# Antibody Interactions with the Sulfur Carrier Protein ThiS

ThiS, here from Gammaproteobacteria, is a small sulfur carrier protein of thiamine biosynthesis. The site considered spans several strands, adjoining loops and the C-terminal tail.

Target sequence: MPKLSLNGEQITLLDLKSLSSLLDDQGYQSQKIAVAINGSFVPRSQYGETMVNDNDEVDVIQAVGGG

Starting antibody Fv: VH: EVQLQQSGVELVRAGSSVKMSCKASGYTFTDHYMNWVKQRPGQGLEWIGYNNIKRDVITYNEKFKGKTTLTVDKSSNTAYMQLRSLTSEDSAVYFCARSGRRAGALFGDYWGQGTTLTVSS VL: DIQMTQIPSSLSASLGDRVSISCRASQDIDSGVNWYQQKPDGTIKLLIYFTSNLESGVPSRFSGSGSGTDYSLTISNLEQEDIATYFCQQLLSNTRTFGGGTKLEIK

Heavy- and light-chain residues carry the prefixes H: and L:, while target residues have none. Numbering is sequential along each chain. All structures and binding outcomes described here are computed, and none is measured.

Initially, the heavy chain meets Asn38, Gly39 and Glu57, while the light chain covers Phe41, Pro43, Arg44 and Ile61. Each round is compared with the parent sequence, the best design up to that point.

## 1. Light-chain positions 49 and 53

The pairing of L:Tyr49→Lys and L:Asn53→Glu is computed to be unfavorable. In the parent sequence, the framework tyrosine grazes Ile61, and the CDR-L2 asparagine hydrogen-bonds to the Val64 backbone. Charges may suit these uncharged neighbors poorly, but the variant cannot be placed reliably, so its contacts are unknown.

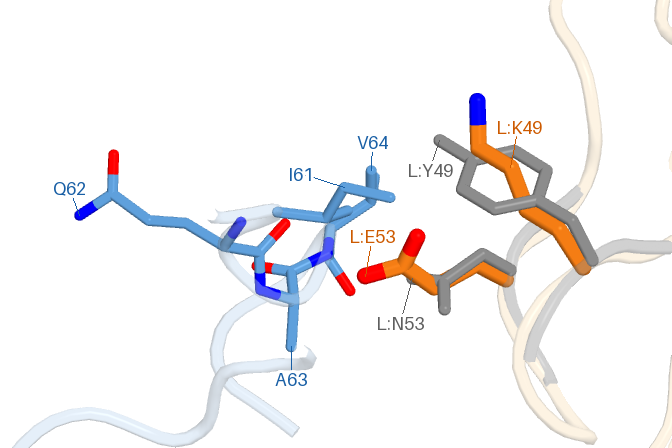
L:Tyr49→Lys and L:Asn53→Glu near Ile61 and Val64, overlaid on the earlier pose, with old side chains gray, new ones orange and target residues blue. Throughout, dashed lines are the polar contacts of just the one model drawn; the discussion ignores those that don't recur across predictions.

## 2. Heavy-chain positions 55 and 102, light-chain position 32

Together, H:Arg55→Tyr, H:Arg102→Lys and L:Gly32→Ser are computed to be unfavorable. H:Arg55 originally rests against Glu57, while the other two lightly touch Ile61 and Phe41, respectively. Removing a positive charge beside glutamate could be costly, though no dependable pose supports this inference.

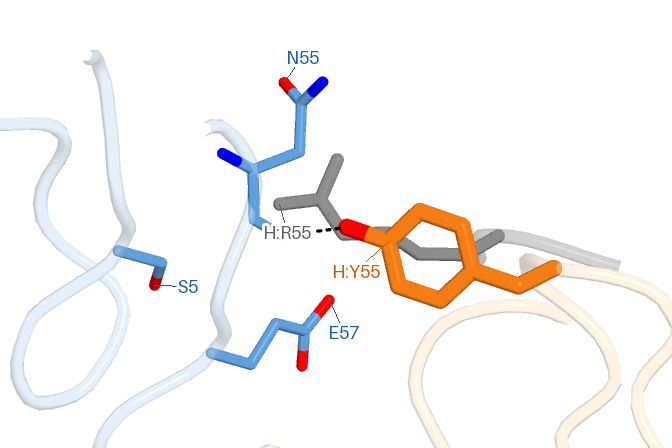
H:Arg55→Tyr with Ser5, Asn55 and Glu57.

## 3. Light-chain positions 30 and 49

Combining L:Asp30→Val with L:Tyr49→Leu is computed to be unfavorable. The CDR-L1 aspartate lies against Phe41, Pro43 and Arg44 and hydrogen-bonds to the Arg44 backbone, a bond valine's side chain cannot form. Leucine removes the ring near Ile61. The variant's placement is uncertain.

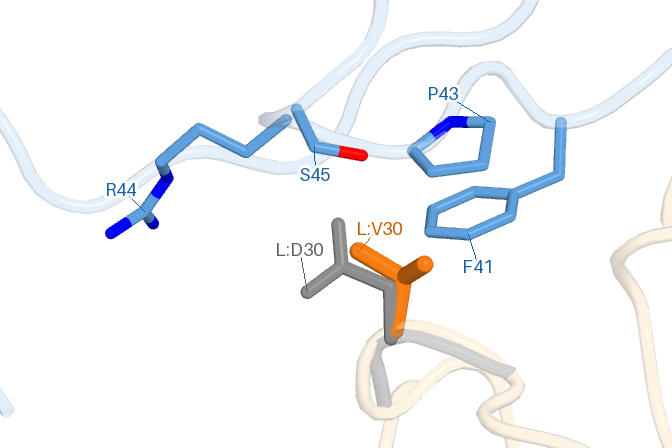
L:Asp30→Val, overlaid on the earlier pose, with Phe41, Pro43 and Arg44.

## 4. Heavy-chain positions 33 and 103, light-chain position 53

For H:Tyr33→Trp, H:Ala103→Pro and L:Asn53→Glu, the computed effect is unfavorable. H:Tyr33, in CDR-H1, contacts Asn38 and hydrogen-bonds to Glu57, whereas H:Ala103 has no persistent partner. Tryptophan lacks the hydroxyl, and glutamate cannot donate hydrogen bonds as asparagine can. Without a reliable pose, both explanations remain tentative.

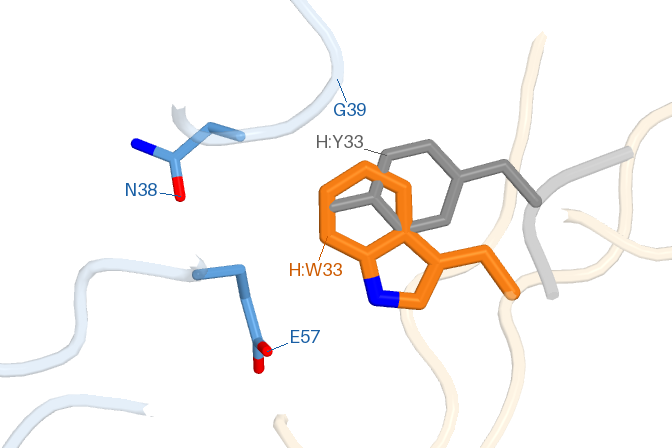
H:Tyr33→Trp with Asn38, Gly39 and Glu57.

## 5. Heavy-chain positions 33, 50 and 101

The changes H:Tyr33→Leu, H:Tyr50→Arg and H:Arg101→Asn are jointly computed to be unfavorable. They replace the hydrogen-bond partners of Glu57 and the Asn38 backbone, along with a positive charge near Asp59. No trustworthy pose emerges to distinguish their effects.

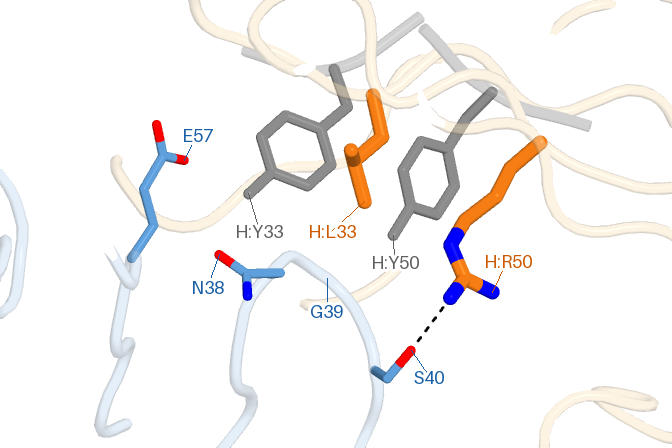
H:Tyr50→Arg and H:Tyr33→Leu with Asn38, Gly39 and Glu57.

## 6. Light-chain positions 50 and 91

Introducing L:Phe50→Met and L:Leu91→Met is computed to be unfavorable. The phenylalanine covers Ala34, Phe41 and Ile61, and the leucine brushes Phe41. Flexible methionine may fit this hydrophobic patch less well than a rigid ring, although the new arrangement is unresolved. The parent sequence remains the starting design.

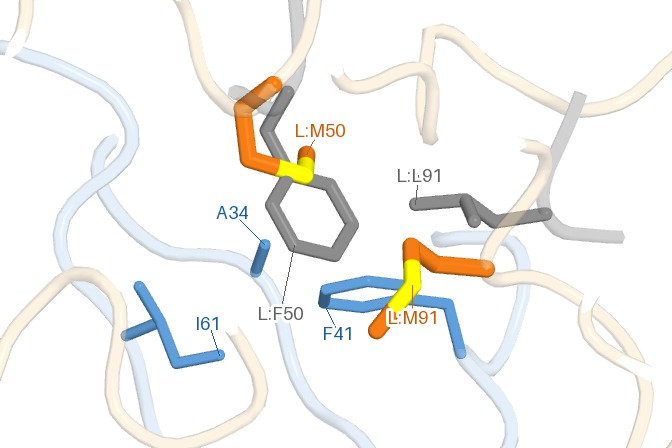
L:Phe50→Met and L:Leu91→Met with Ala34, Phe41 and Ile61.

## 7. Light-chain positions 32 and 92

Together, L:Gly32→Ala and L:Leu92→Tyr are computed to be strongly favorable. Alanine sits against Phe41, which glycine only grazes, and the CDR-L3 tyrosine retains leucine's contacts with Phe41 and Pro43. L:Asn94 also gains a hydrogen bond to Ser40. The added methyl group and aromatic ring plausibly enclose Phe41 better, though their contributions cannot be separated. Both enter the parent sequence.

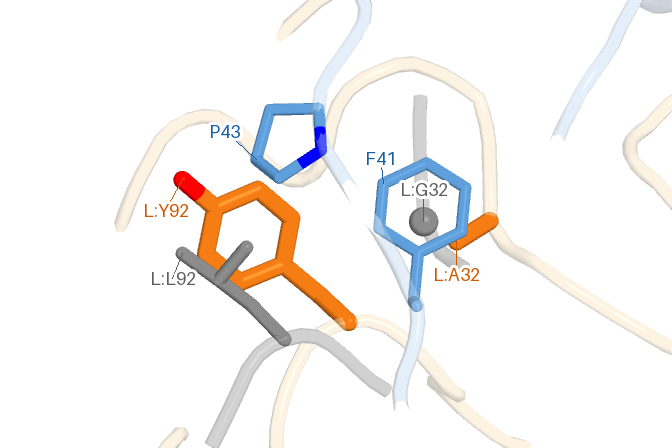
L:Leu92→Tyr and L:Gly32→Ala with Phe41 and Pro43.

## 8. Light-chain positions 50 and 52

With L:Phe50→Val and L:Ser52→Asp, the computed outcome is strongly unfavorable. Valine keeps the Ala34 contact but loses Phe41, suggesting that it is too short to span the patch. Position 52 remains peripheral, its faint contacts moving from Val64 and Gly65 to Gly66 and Gly67.

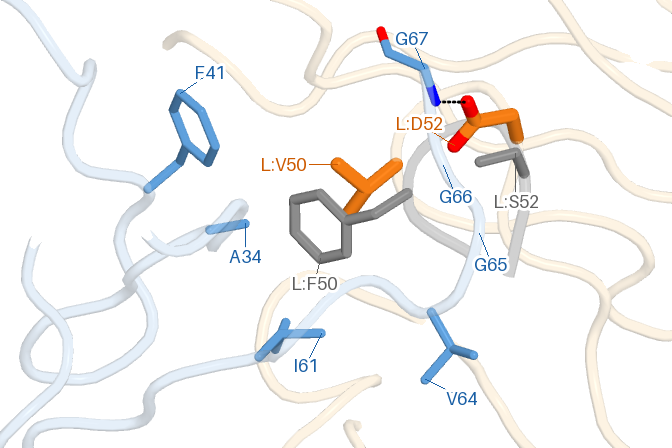
L:Phe50→Val and L:Ser52→Asp with Ala34, Phe41, Ile61 and Val64 through Gly67.

## 9. Heavy-chain position 106, light-chain position 30

The combination of H:Leu106→Tyr and L:Asp30→Glu is computed to be unfavorable. Glutamate preserves the salt bridge and backbone hydrogen bond that aspartate now makes with Arg44, and adds Pro43. The CDR-H3 tyrosine, however, exchanges leucine's Gly39 and Phe41 contacts for Ile61, and L:Phe50 also loses Phe41. Poorer coverage of that ring may explain the result.

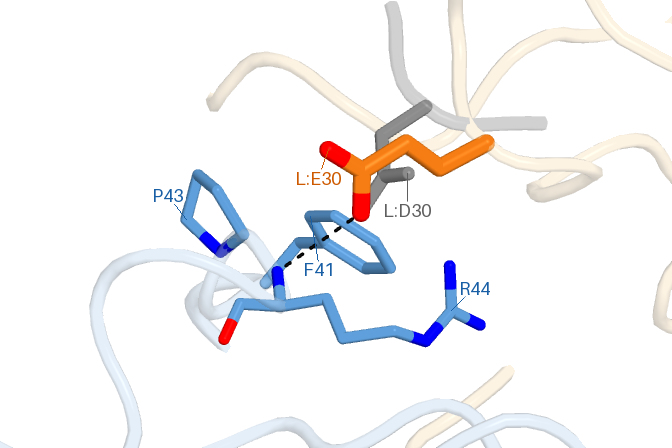
L:Asp30→Glu with Phe41, Pro43 and Arg44.

## 10. Heavy-chain positions 50, 103 and 107

Jointly, H:Tyr50→Gln, H:Ala103→Gly and H:Phe107→Met are computed to be favorable. Glutamine gives up the hydrogen bond to the Asn38 backbone, and methionine loses phenylalanine's Ile61 contact. Glycine lightly meets Asn7 and Val60 as well as Ile61, while L:Asp30 settles against Arg44. These contacts do not readily explain the gain, though glycine may let CDR-H3 fit more comfortably. All three join the parent sequence.

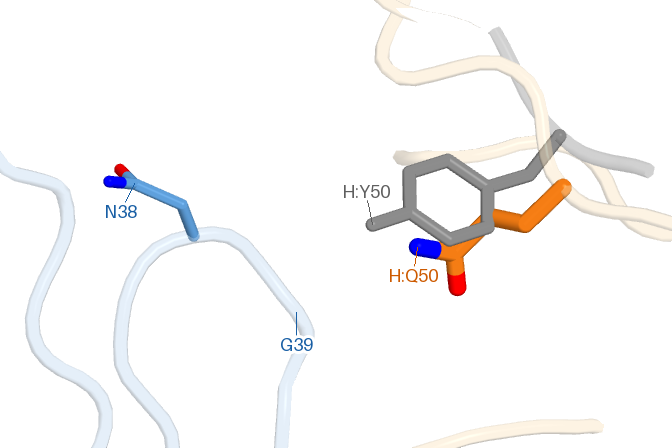
H:Tyr50→Gln with Asn38 and Gly39.

## 11. Heavy-chain position 33, light-chain position 92

Making H:Tyr33→Ser and L:Tyr92→Leu is computed to be strongly unfavorable. Serine loses Asn38, Gly39 and the Glu57 hydrogen bond, while leucine retains Pro43 but not Phe41. The pose shifts: H:Ala105 and L:Leu91 meet Phe41, but H:Arg102 leaves Asn7 and H:Leu106 leaves Ala36. Either tyrosine, or both, may hold the antibody's orientation.

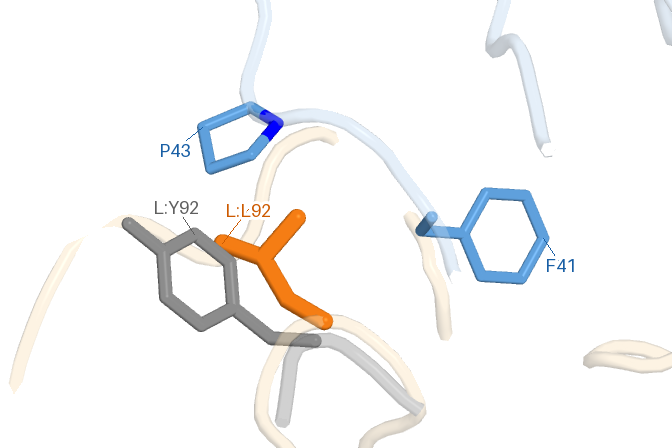
L:Tyr92→Leu with Phe41 and Pro43.

## 12. Heavy-chain positions 52 and 103

The pair H:Asn52→Asp and H:Gly103→Ser is computed to be unfavorable. Aspartate still skims Asn38 but no longer Glu57, and serine loses glycine's light contacts. Repulsion from Glu57 or reduced loop flexibility could contribute, but such marginal contacts establish little.

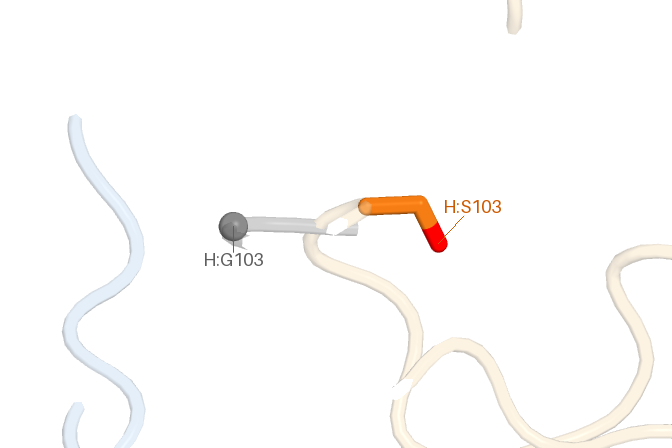
H:Gly103→Ser, with the old binder overlaid on the new pose and no target residue close enough to draw.

## 13. Heavy-chain position 104, light-chain positions 49 and 52

For H:Gly104→Val, L:Tyr49→Val and L:Ser52→Phe, the computed effect is strongly unfavorable. H:Val104, like glycine, only grazes Ile61, while L:Val49 loses the tyrosine's now substantial contact there. The L:Asn94 bond to Ser40 also disappears. New contacts, including L:Phe52 against Gly65 and H:Arg101 hydrogen-bonded to Ser5, apparently fail to compensate.

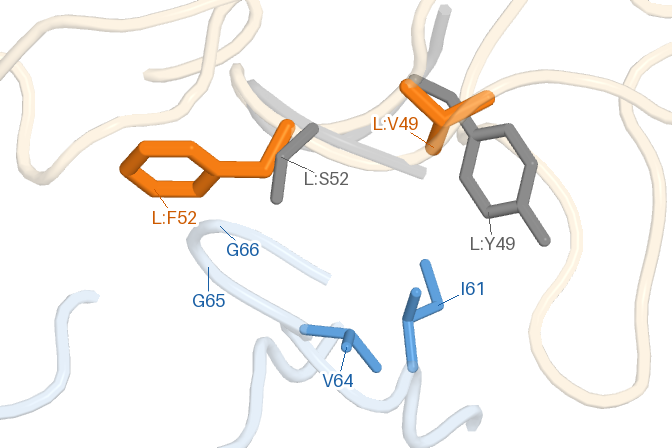
L:Ser52→Phe and L:Tyr49→Val with Ile61, Val64, Gly65 and Gly66.

## 14. Heavy-chain positions 101 and 103, light-chain position 94

Combined, H:Arg101→Glu, H:Gly103→Arg and L:Asn94→Thr are computed to be unfavorable. Charge reversal removes the parent sequence's salt bridge to Asp59, and threonine loses the Ser40 hydrogen bond. H:Arg103 reaches Asn7, which seemingly does not offset these polar losses.

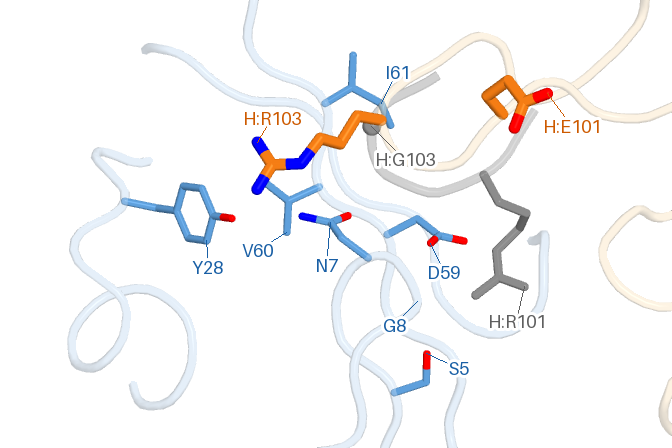
H:Gly103→Arg and H:Arg101→Glu with Asn7, Asp59 and Ile61.

## 15. Heavy-chain positions 50 and 101, light-chain position 30

The set H:Gln50→Ser, H:Arg101→Lys and L:Asp30→Trp is computed to be strongly unfavorable. Serine loses faint contacts with Asn38 and Gly39. Lysine fails to keep the Asp59 salt bridge, suggesting that arginine's reach and geometry matter beyond its charge. Tryptophan lies against Arg44 without aspartate's salt bridge, hydrogen bond or Phe41 contact, and neighboring contacts rearrange.

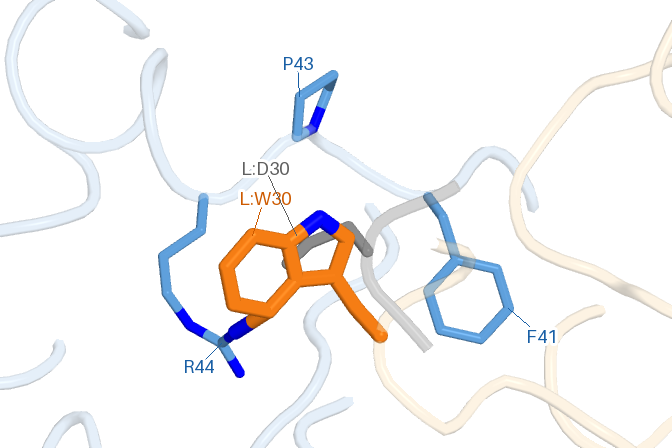
L:Asp30→Trp with Phe41, Pro43 and Arg44.

## 16. Heavy-chain positions 102 and 104

Together, H:Arg102→Leu and H:Gly104→Tyr are computed to be strongly unfavorable. The arginine lies along Asn7 and Gly8 and hydrogen-bonds to Asp59 through a backbone group, whereas leucine merely brushes Ile61. Tyrosine trades a marginal contact with Ile61 for one with Asp59. H:Leu106 also loses Ala36, suggesting that CDR-H3 sits differently.

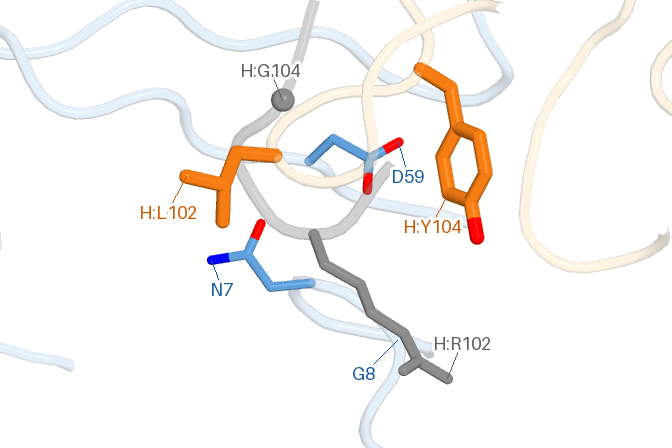
H:Arg102→Leu and H:Gly104→Tyr with Asn7, Gly8 and Asp59.

## 17. The resulting design and what ThiS favors

The best design comes from round 10 and carries L:Gly32→Ala, L:Leu92→Tyr, H:Tyr50→Gln, H:Ala103→Gly and H:Phe107→Met. It is computed to be strongly favorable relative to the start, with a confidently predicted interface.

Final antibody Fv: VH: EVQLQQSGVELVRAGSSVKMSCKASGYTFTDHYMNWVKQRPGQGLEWIGQNNIKRDVITYNEKFKGKTTLTVDKSSNTAYMQLRSLTSEDSAVYFCARSGRRGGALMGDYWGQGTTLTVSS VL: DIQMTQIPSSLSASLGDRVSISCRASQDIDSAVNWYQQKPDGTIKLLIYFTSNLESGVPSRFSGSGSGTDYSLTISNLEQEDIATYFCQQLYSNTRTFGGGTKLEIK

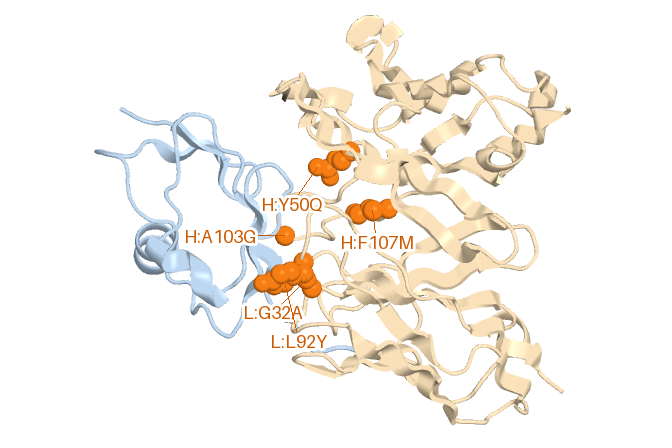
The final complex, with the target pale blue, the binder pale orange and side chains differing from the start as orange spheres.

Because every round combines changes, preferences at single positions remain inferences. The predictions favor close hydrophobic coverage of Phe41, through small L:Ala32, aliphatic H:Leu106 and aromatic L:Tyr92, which also covers Pro43. Beside Ile61 they favor the rings of L:Tyr49 and L:Phe50.

Around this core, they favor matched polar partners: acidic L:Asp30 for Arg44, H:Arg101 for Asp59, and H:Tyr33 with basic H:Lys54 for Glu57. H:Arg102 lies along Asn7 and Gly8, and L:Asn94 hydrogen-bonds to Ser40. H:Arg55, L:Asn53 and L:Arg96 bond to the target backbone at Asn55, Val64 and Gly39, respectively.

The predictions weigh against replacing the rings at H:33, L:49, L:50 and L:92, removing either salt bridge to Arg44 or Asp59, placing acids near the target's acidic residues, and enlarging the glycines at H:103 and H:104.